Biochemist: The surface this antibody Fv covers on toluene monooxygenase is mostly strands and loops, with one helical residue. Numbering runs sequentially along each chain.

Target: MTAAAEPQLVPLNAIFAEDFVQILVPVMSNNTVAELGEAIAHHVEGRRVPKRDLPKVVFHDGKRLDPSITVAEAGIGPLDHIRVEYSDDSREI

Starting binder: VH: EVQLVQSGAEVKKPGSSVKVSCKASGGTDPFYFISWVRQAPGQGLEWMGVILPIFGITNYAQKFQGRVTITADESTSTAYMELSSLRSEDTAVYYCARGPITLLAIHYWGQGTLVTVSS VL: NFMLTQPHSVSESPGKTVTISCTRSSGSFGINFAQWYQQRPGSAPTTVIYENSIRRSGVPDRFSGSIDSSSNSASLTISGLKTEDEADYYCQSNDNSKLYLVFGGGTKLTVL

Modelled complex:
Amino acid sequence: MTAAAEPQLVPLNAIFAEDFVQILVPVMSNNTVAELGEAIAHHVEGRRVPKRDLPKVVFHDGKRLDPSITVAEAGIGPLDHIRVEYSDDSREI
Amino acid sequence: EVQLVQSGAEVKKPGSSVKVSCKASGGTDPFYFISWVRQAPGQGLEWMGVILPIFGITNYAQKFQGRVTITADESTSTAYMELSSLRSEDTAVYYCARGPITLLAIHYWGQGTLVTVSS
Amino acid sequence: NFMLTQPHSVSESPGKTVTISCTRSSGSFGINFAQWYQQRPGSAPTTVIYENSIRRSGVPDRFSGSIDSSSNSASLTISGLKTEDEADYYCQSNDNSKLYLVFGGGTKLTVL
């Protein structure tokens, strides 16, 4: 699909940090990957995962994404699986 | 709190279609799902399908694929389930169920709509 | 692609405690949570427990939910059993996509 002229809501299947609970998170197609990471973290940190004031790193199809590109530019589609980590976590997930 | 009110009971002939409505009141969160679940007399709960209205995403149980259509009209806060090519074994109470999309857990149930399929 | 298995029936006396089990054939309740519904005769289901252990508003605290990762099972526990608790109880969970719901076969609770 070519990039749309107007932003669209994109539902994502997400896992954050050491949380094992997959959640469904809506984001906008013109959100940056950095904003996507914060949106996903917002649902979990301070609840099942201790809140840490650190940037988030986003993985899609096993690849670490550039935080400055958009969801659309990253090729992220509806119901895609997204893994998010705190920036200082070098662990697998 | 959300309240779900369904349309009234229906009697249908085999081969026809039925469309059941489910109107919500009280909800403010646009990120919700509606599932349809039926229960034949003396039987358990059987999931039919789901819609996420704000995304227009649907998913149907394989058993009903091709016969069920789930739609929603957000302007009226109403979801619909249409089941076609009715058979006597489709006689059941049909429930709508609703919850937030984050984990798709059902929080609210409609009162049920009895659909009787008989000649 | 998974099944949820419940006992067909359980019975217990008023004031006692009953536990209703729900075993998941594949996947994990730690990832895709269990829900519990109560259905009294002639009535629509109501949600009593969602997300493994969270009670719905208005549900008495004598209802509790838990999971056991080693057996991949969920449990609904009702303490201080009352005659009004006599109902069918269904567990339910989702597949990894979340968009496919599976119900257990239901458990008839008799309070004698």

Structural biologist: All the structures and outcomes here are computed, not measured. Initially, VH Phe31, Ile54, Phe55 and Ile101 cover a hydrophobic strand patch: target Leu9, Pro11, Leu24 and Pro26. VL Phe33 rests on target Val21, in a loop.

Biochemist: What's the verdict on VH Ile101 to Thr with VL Ser97 to Asp?

Structural biologist: Unfavourable, with weaker predicted binding. Ile101, in CDR-H3, packs against target Leu24 and Pro26, while Ser97, in CDR-L3, grazes target Asn13. The variant cannot be placed reliably. Polar threonine may suit the patch poorly, but neither substitution is isolated. The start remains the running best.

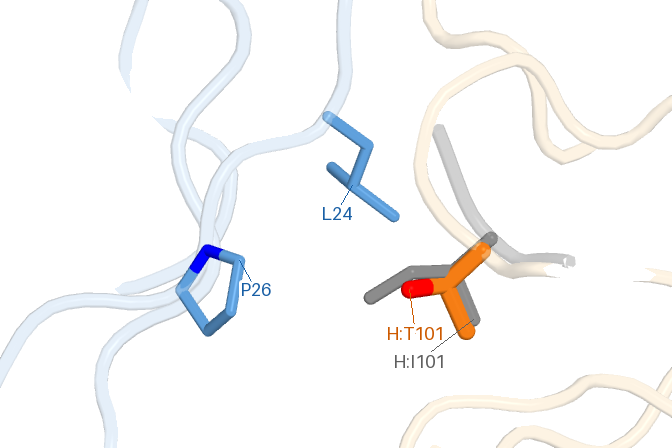
VH Ile101 to Thr, with the old side chain gray, the new one orange, and target Leu24 and Pro26 blue. Dashes in these pictures mark polar contacts in a single prediction; a bond that most other predictions lack is treated as absent in the text.

Biochemist: Choose one label for VH Leu104 to Glu: beneficial, detrimental, or neutral.

Structural biologist: Detrimental, by prediction. This CDR-H3 leucine only brushes target Leu24, yet glutamate leaves the binding mode uncertain. A charge beside that hydrophobic residue may be costly.

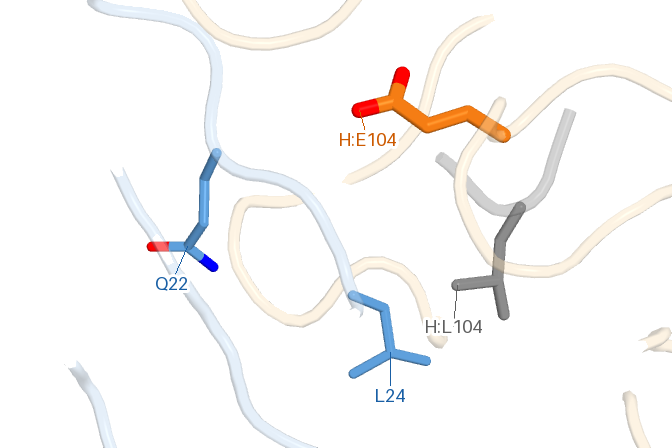
VH Leu104 to Glu, with target Gln22 and Leu24.

Biochemist: Rate VH Leu103 to Val as positive, negative, or null for affinity.

Structural biologist: Positive, the predictions say, giving a new running best. In CDR-H3, leucine packs against target Ile23, whereas valine just skims Gln22 and Ile23. VL Ile31 gains a backbone-to-backbone hydrogen bond with target Gln22, so the smaller side chain may let the backbones approach.

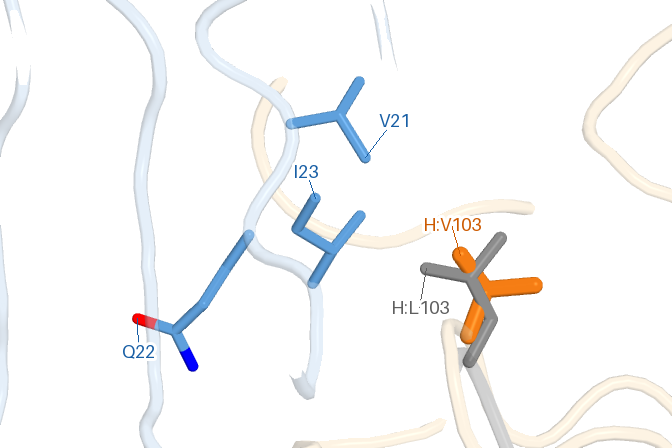
VH Leu103 to Val, with target Val21, Gln22 and Ile23.

Biochemist: Imagine the running best with only VL Gly30 to Arg. How would its affinity compare?

Structural biologist: Higher predicted affinity, so arginine is kept. Both residues at this CDR-L1 position make only glancing contact with target Phe20 and Val21, leaving the gain unexplained.

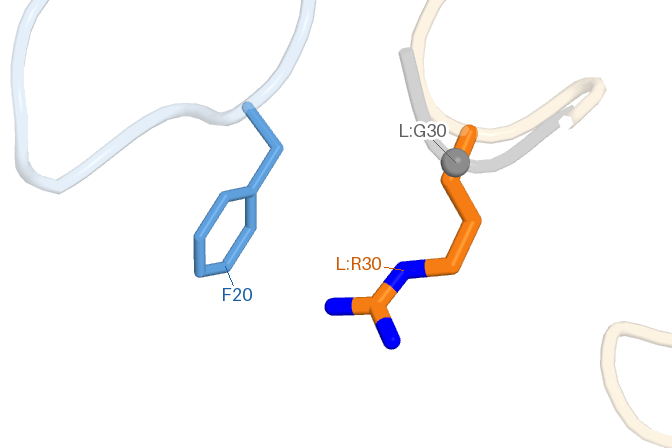
VL Gly30 to Arg, with target Phe20.

Biochemist: Would you expect VH Ile101 to Met to help engage the target?

Structural biologist: Yes, it is predicted to help, and it carries forward. Methionine retains the packing against target Leu24 and Pro26, and VH Phe55 now also reaches target Val10. A longer, flexible hydrophobic chain may settle better into this patch.

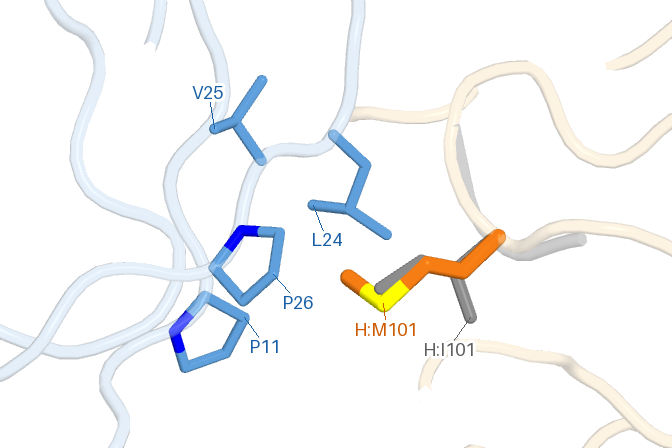
VH Ile101 to Met, with target Pro11, Leu24, Val25 and Pro26.

Biochemist: Would VH Leu52 to Lys with VL Ser97 to Arg be preferred over the running best?

Structural biologist: No, the running best is predicted to bind far better. Leu52, in CDR-H2, grazes target Leu24, and Ser97 by now has a backbone hydrogen bond to target Asn13. No dependable arrangement emerges for the variant. Charge near Leu24 is a plausible cause, though either substitution could be responsible.

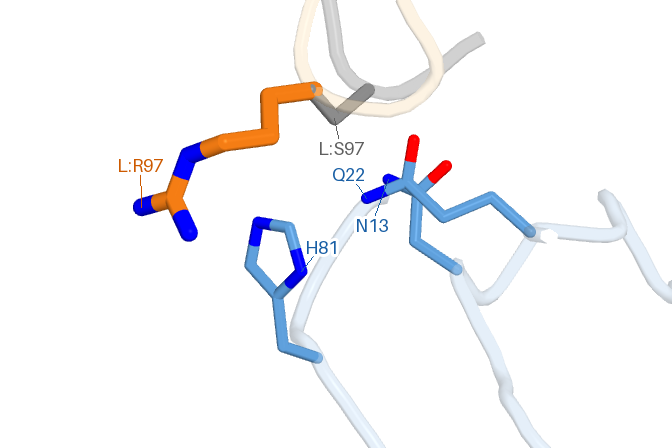
VL Ser97 to Arg, with the variant laid onto the earlier design's pose, beside target Asn13, Gln22 and His81.

Biochemist: What's the verdict on VL Arg30 to Asn?

Structural biologist: Neutral, with predicted binding about unchanged, so arginine stays. Asparagine brushes target Phe20 and Val21 just as arginine does, suggesting that the positive charge is dispensable.

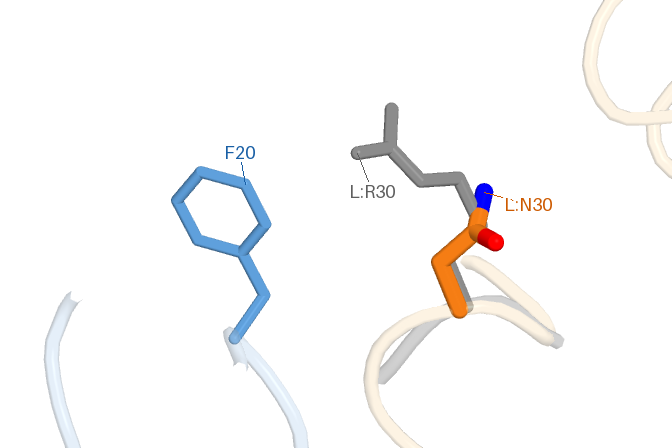
VL Arg30 to Asn, with target Phe20.

Biochemist: Is VH Phe55 to Tyr beneficial, detrimental, or neutral?

Structural biologist: Strongly detrimental, as computed. This CDR-H2 ring lies against target Leu9, Val10, Pro11 and Pro26, and with tyrosine the binder has no trustworthy placement. The added hydroxyl may lack room or a hydrogen-bonding partner.

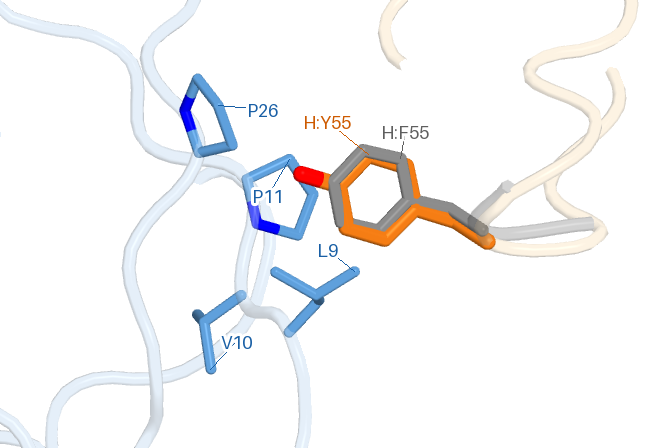
VH Phe55 to Tyr, with target Leu9, Val10, Pro11 and Pro26.

Biochemist: How do you rate VH Met101 to Val for affinity?

Structural biologist: Negative, by a large predicted margin. Valine keeps target Leu24 but loses Pro26, probably because it is too short to span both. VL Ile31 gains packing against target Phe20, without making up the loss.

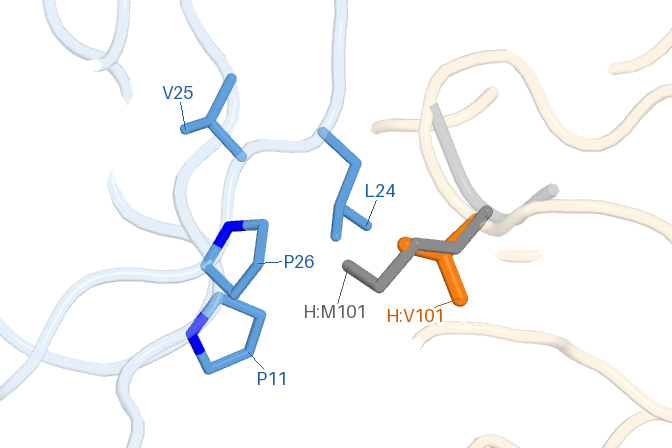
VH Met101 to Val, with target Pro11, Leu24, Val25 and Pro26.

Biochemist: Suppose only VL Arg30 changes to Ile. How does affinity compare?

Structural biologist: Lower than the running best, as modelled. Isoleucine packs against target Phe20, which arginine merely skims, so the contacts don't explain the drop.

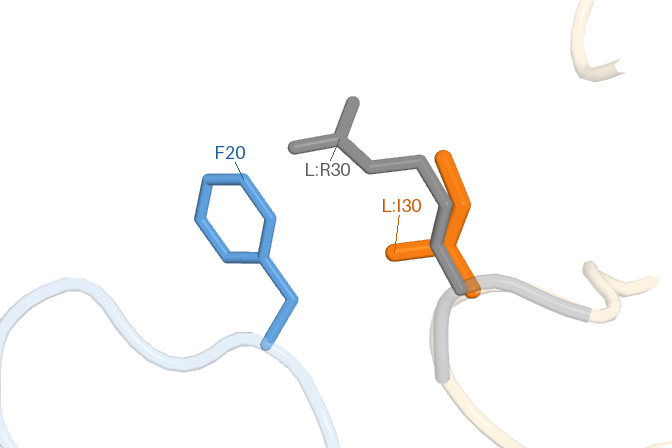
VL Arg30 to Ile, with target Phe20.

Biochemist: Would you expect VL Phe33 to Leu to help?

Structural biologist: Yes, predicted binding improves, and this becomes the running best. In CDR-L1, phenylalanine contacts target Val21 and Arg48, while leucine keeps only Val21. Removing the bulky ring may give Arg48 more room.

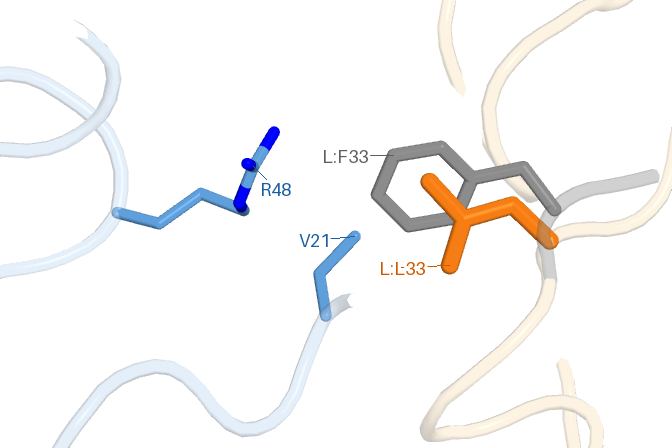
VL Phe33 to Leu, with target Val21 and Arg48.

Biochemist: On that background, would VH Met101 to Val be preferred?

Structural biologist: No, the running best is expected to bind better. Valine again holds target Leu24 and loses Pro26. VH Phe55 also loses target Val10, and VL Asn32 its hydrogen bond to target Gln22, suggesting that this position helps seat both chains.

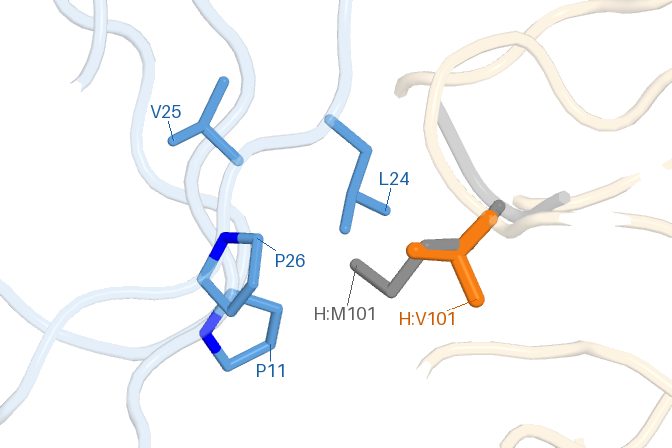
VH Met101 to Val, with target Pro11, Leu24, Val25 and Pro26.

Biochemist: What's the verdict on VL Asn96 to Pro?

Structural biologist: Neutral, with similar predicted binding, so asparagine stays. It lightly touches target Asn13 and Gln22 from CDR-L3. Proline does likewise and adds only a faint contact with target Leu24.

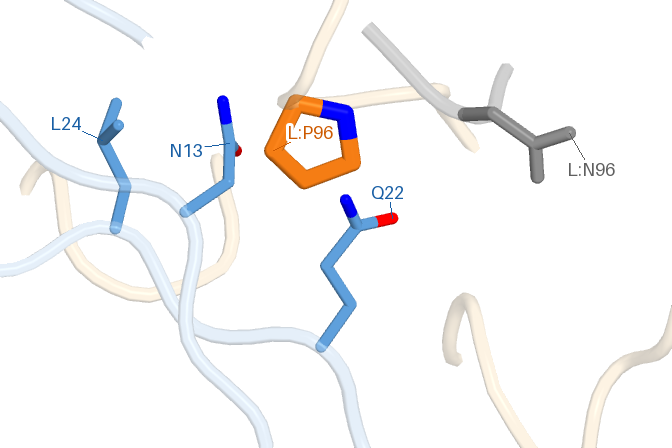
VL Asn96 to Pro, with the old binder laid onto the new pose, beside target Asn13, Gln22 and Leu24.

Biochemist: Choose a label for VH Thr102 to Glu with VL Ile31 to Gln.

Structural biologist: Beneficial in the predictions, and both carry forward. In CDR-H3, Glu102 keeps threonine's packing against target Ile23 and its backbone hydrogen bond with Leu24, then adds packing and a hydrogen bond to His43 on the target's helix. In CDR-L1, Gln31 keeps the backbone bond with target Gln22 and adds packing against Phe20. Longer reach may help at both positions, but their contributions can't be separated.

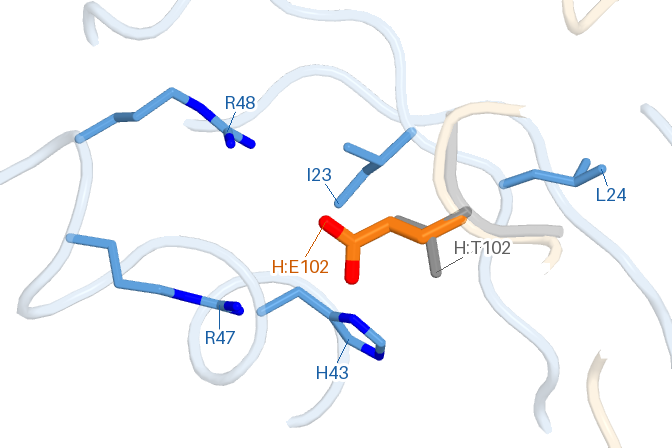
VH Thr102 to Glu, with target Ile23, Leu24, His43, Arg47 and Arg48.

Biochemist: Rate VH Phe31 to Pro as positive, negative, or null.

Structural biologist: Negative for predicted affinity. The CDR-H1 phenylalanine covers target Leu9 and Pro26, whereas proline scarcely reaches Pro26. Lost hydrophobic coverage is the likely cost.

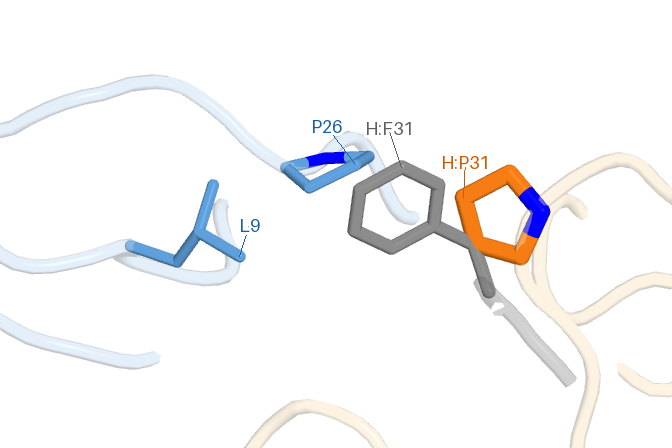
VH Phe31 to Pro, with target Leu9 and Pro26.

Biochemist: Imagine a variant differing only by VL Ser97 to Met. How would it compare?

Structural biologist: Comparable predicted affinity, so serine stays. Methionine preserves the backbone hydrogen bond to target Asn13 and packs against Asn13, Gln22 and His81. VH Leu52 also gains packing with target Leu24, and VH Met101 with target Val25, yet these additions bring no clear advantage.

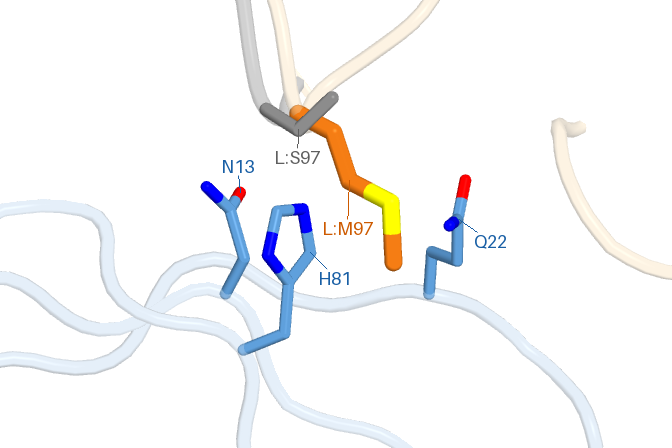
VL Ser97 to Met, with target Asn13, Gln22 and His81.

Biochemist: Would you expect VL Ser97 to Tyr to help?

Structural biologist: No, modelled engagement seems unaffected, and serine remains. Tyrosine lies against target Asn13, Gln22 and His81, trading the backbone bond to Asn13 for a hydrogen bond to Gln22. Displacing water from this polar surface may cost about what extra packing returns.

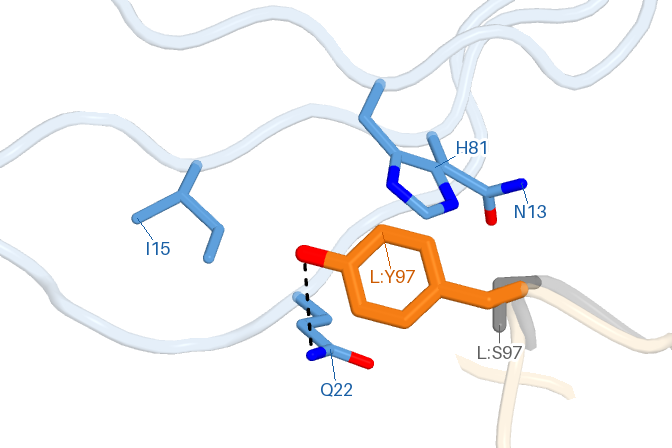
VL Ser97 to Tyr, with target Asn13, Ile15, Gln22 and His81.

Biochemist: Would VH Phe31 to Asn with VL Asn96 to Asp be preferred?

Structural biologist: No, the running best is predicted to bind far better. Asn31 loses target Leu9 and only grazes Pro26. VH Met101 loses Pro26 too, although VH Leu104 gains packing against target Leu24. VL Asn96 now hydrogen-bonds to the backbone of target Gln22, while Asp96 bonds to that residue through its own backbone. Losing the ring probably contributes, as with proline, but the aspartate's share is unknown.

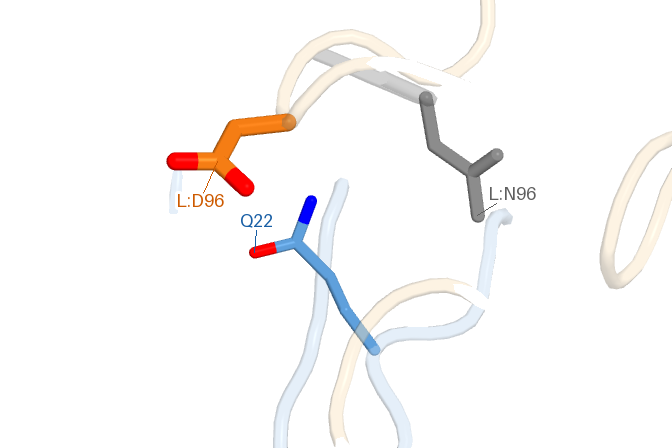
VL Asn96 to Asp, with the old binder laid onto the new pose, beside target Gln22.

Biochemist: Which design is best overall?

Structural biologist: The one combining VH Ile101 to Met, Thr102 to Glu and Leu103 to Val with VL Gly30 to Arg, Ile31 to Gln and Phe33 to Leu. It is predicted to bind far better than the start, with a confidently modelled interface.

Final binder: VH: EVQLVQSGAEVKKPGSSVKVSCKASGGTDPFYFISWVRQAPGQGLEWMGVILPIFGITNYAQKFQGRVTITADESTSTAYMELSSLRSEDTAVYYCARGPMEVLAIHYWGQGTLVTVSS VL: NFMLTQPHSVSESPGKTVTISCTRSSGSFRQNLAQWYQQRPGSAPTTVIYENSIRRSGVPDRFSGSIDSSSNSASLTISGLKTEDEADYYCQSNDNSKLYLVFGGGTKLTVL

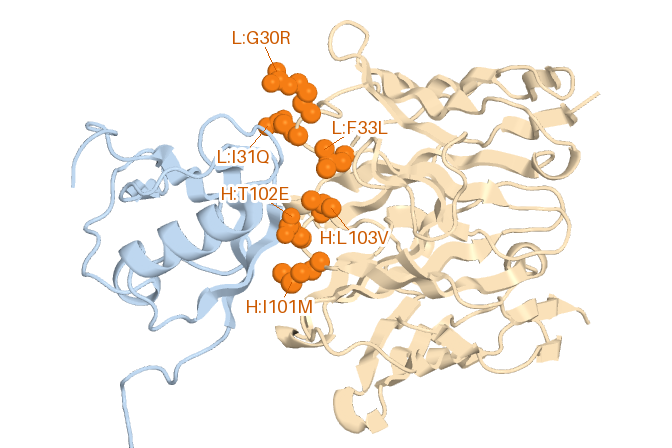
The whole final complex, with the target pale blue, the binder pale orange, and side chains that differ from the start as orange spheres.

Biochemist: So what does this target want from a binder?

Structural biologist: The predictions favour large nonpolar side chains over its hydrophobic strands: phenylalanines at VH 31 and 55, and methionine at VH 101 spanning target Leu24 and Pro26. Nearby they prefer trimmer ones, valine at VH 103 and leucine at VL 33.

Polar contacts surround that core in the favoured design. VH Glu102 and VL Gln31, supported only as a pair, bond to the backbone of target Leu24 and Gln22 while reaching His43 and Phe20. VL Glu51 forms a salt bridge with target Arg48. At VL 30, polar arginine or asparagine is favoured over glycine or isoleucine, and extra bulk at VL 97 offers no clear gain.

The predictions argue against shortening VH 101, removing the ring at VH 31, adding a hydroxyl at VH 55, or placing charge beside target Leu24 at VH 104 and possibly VH 52.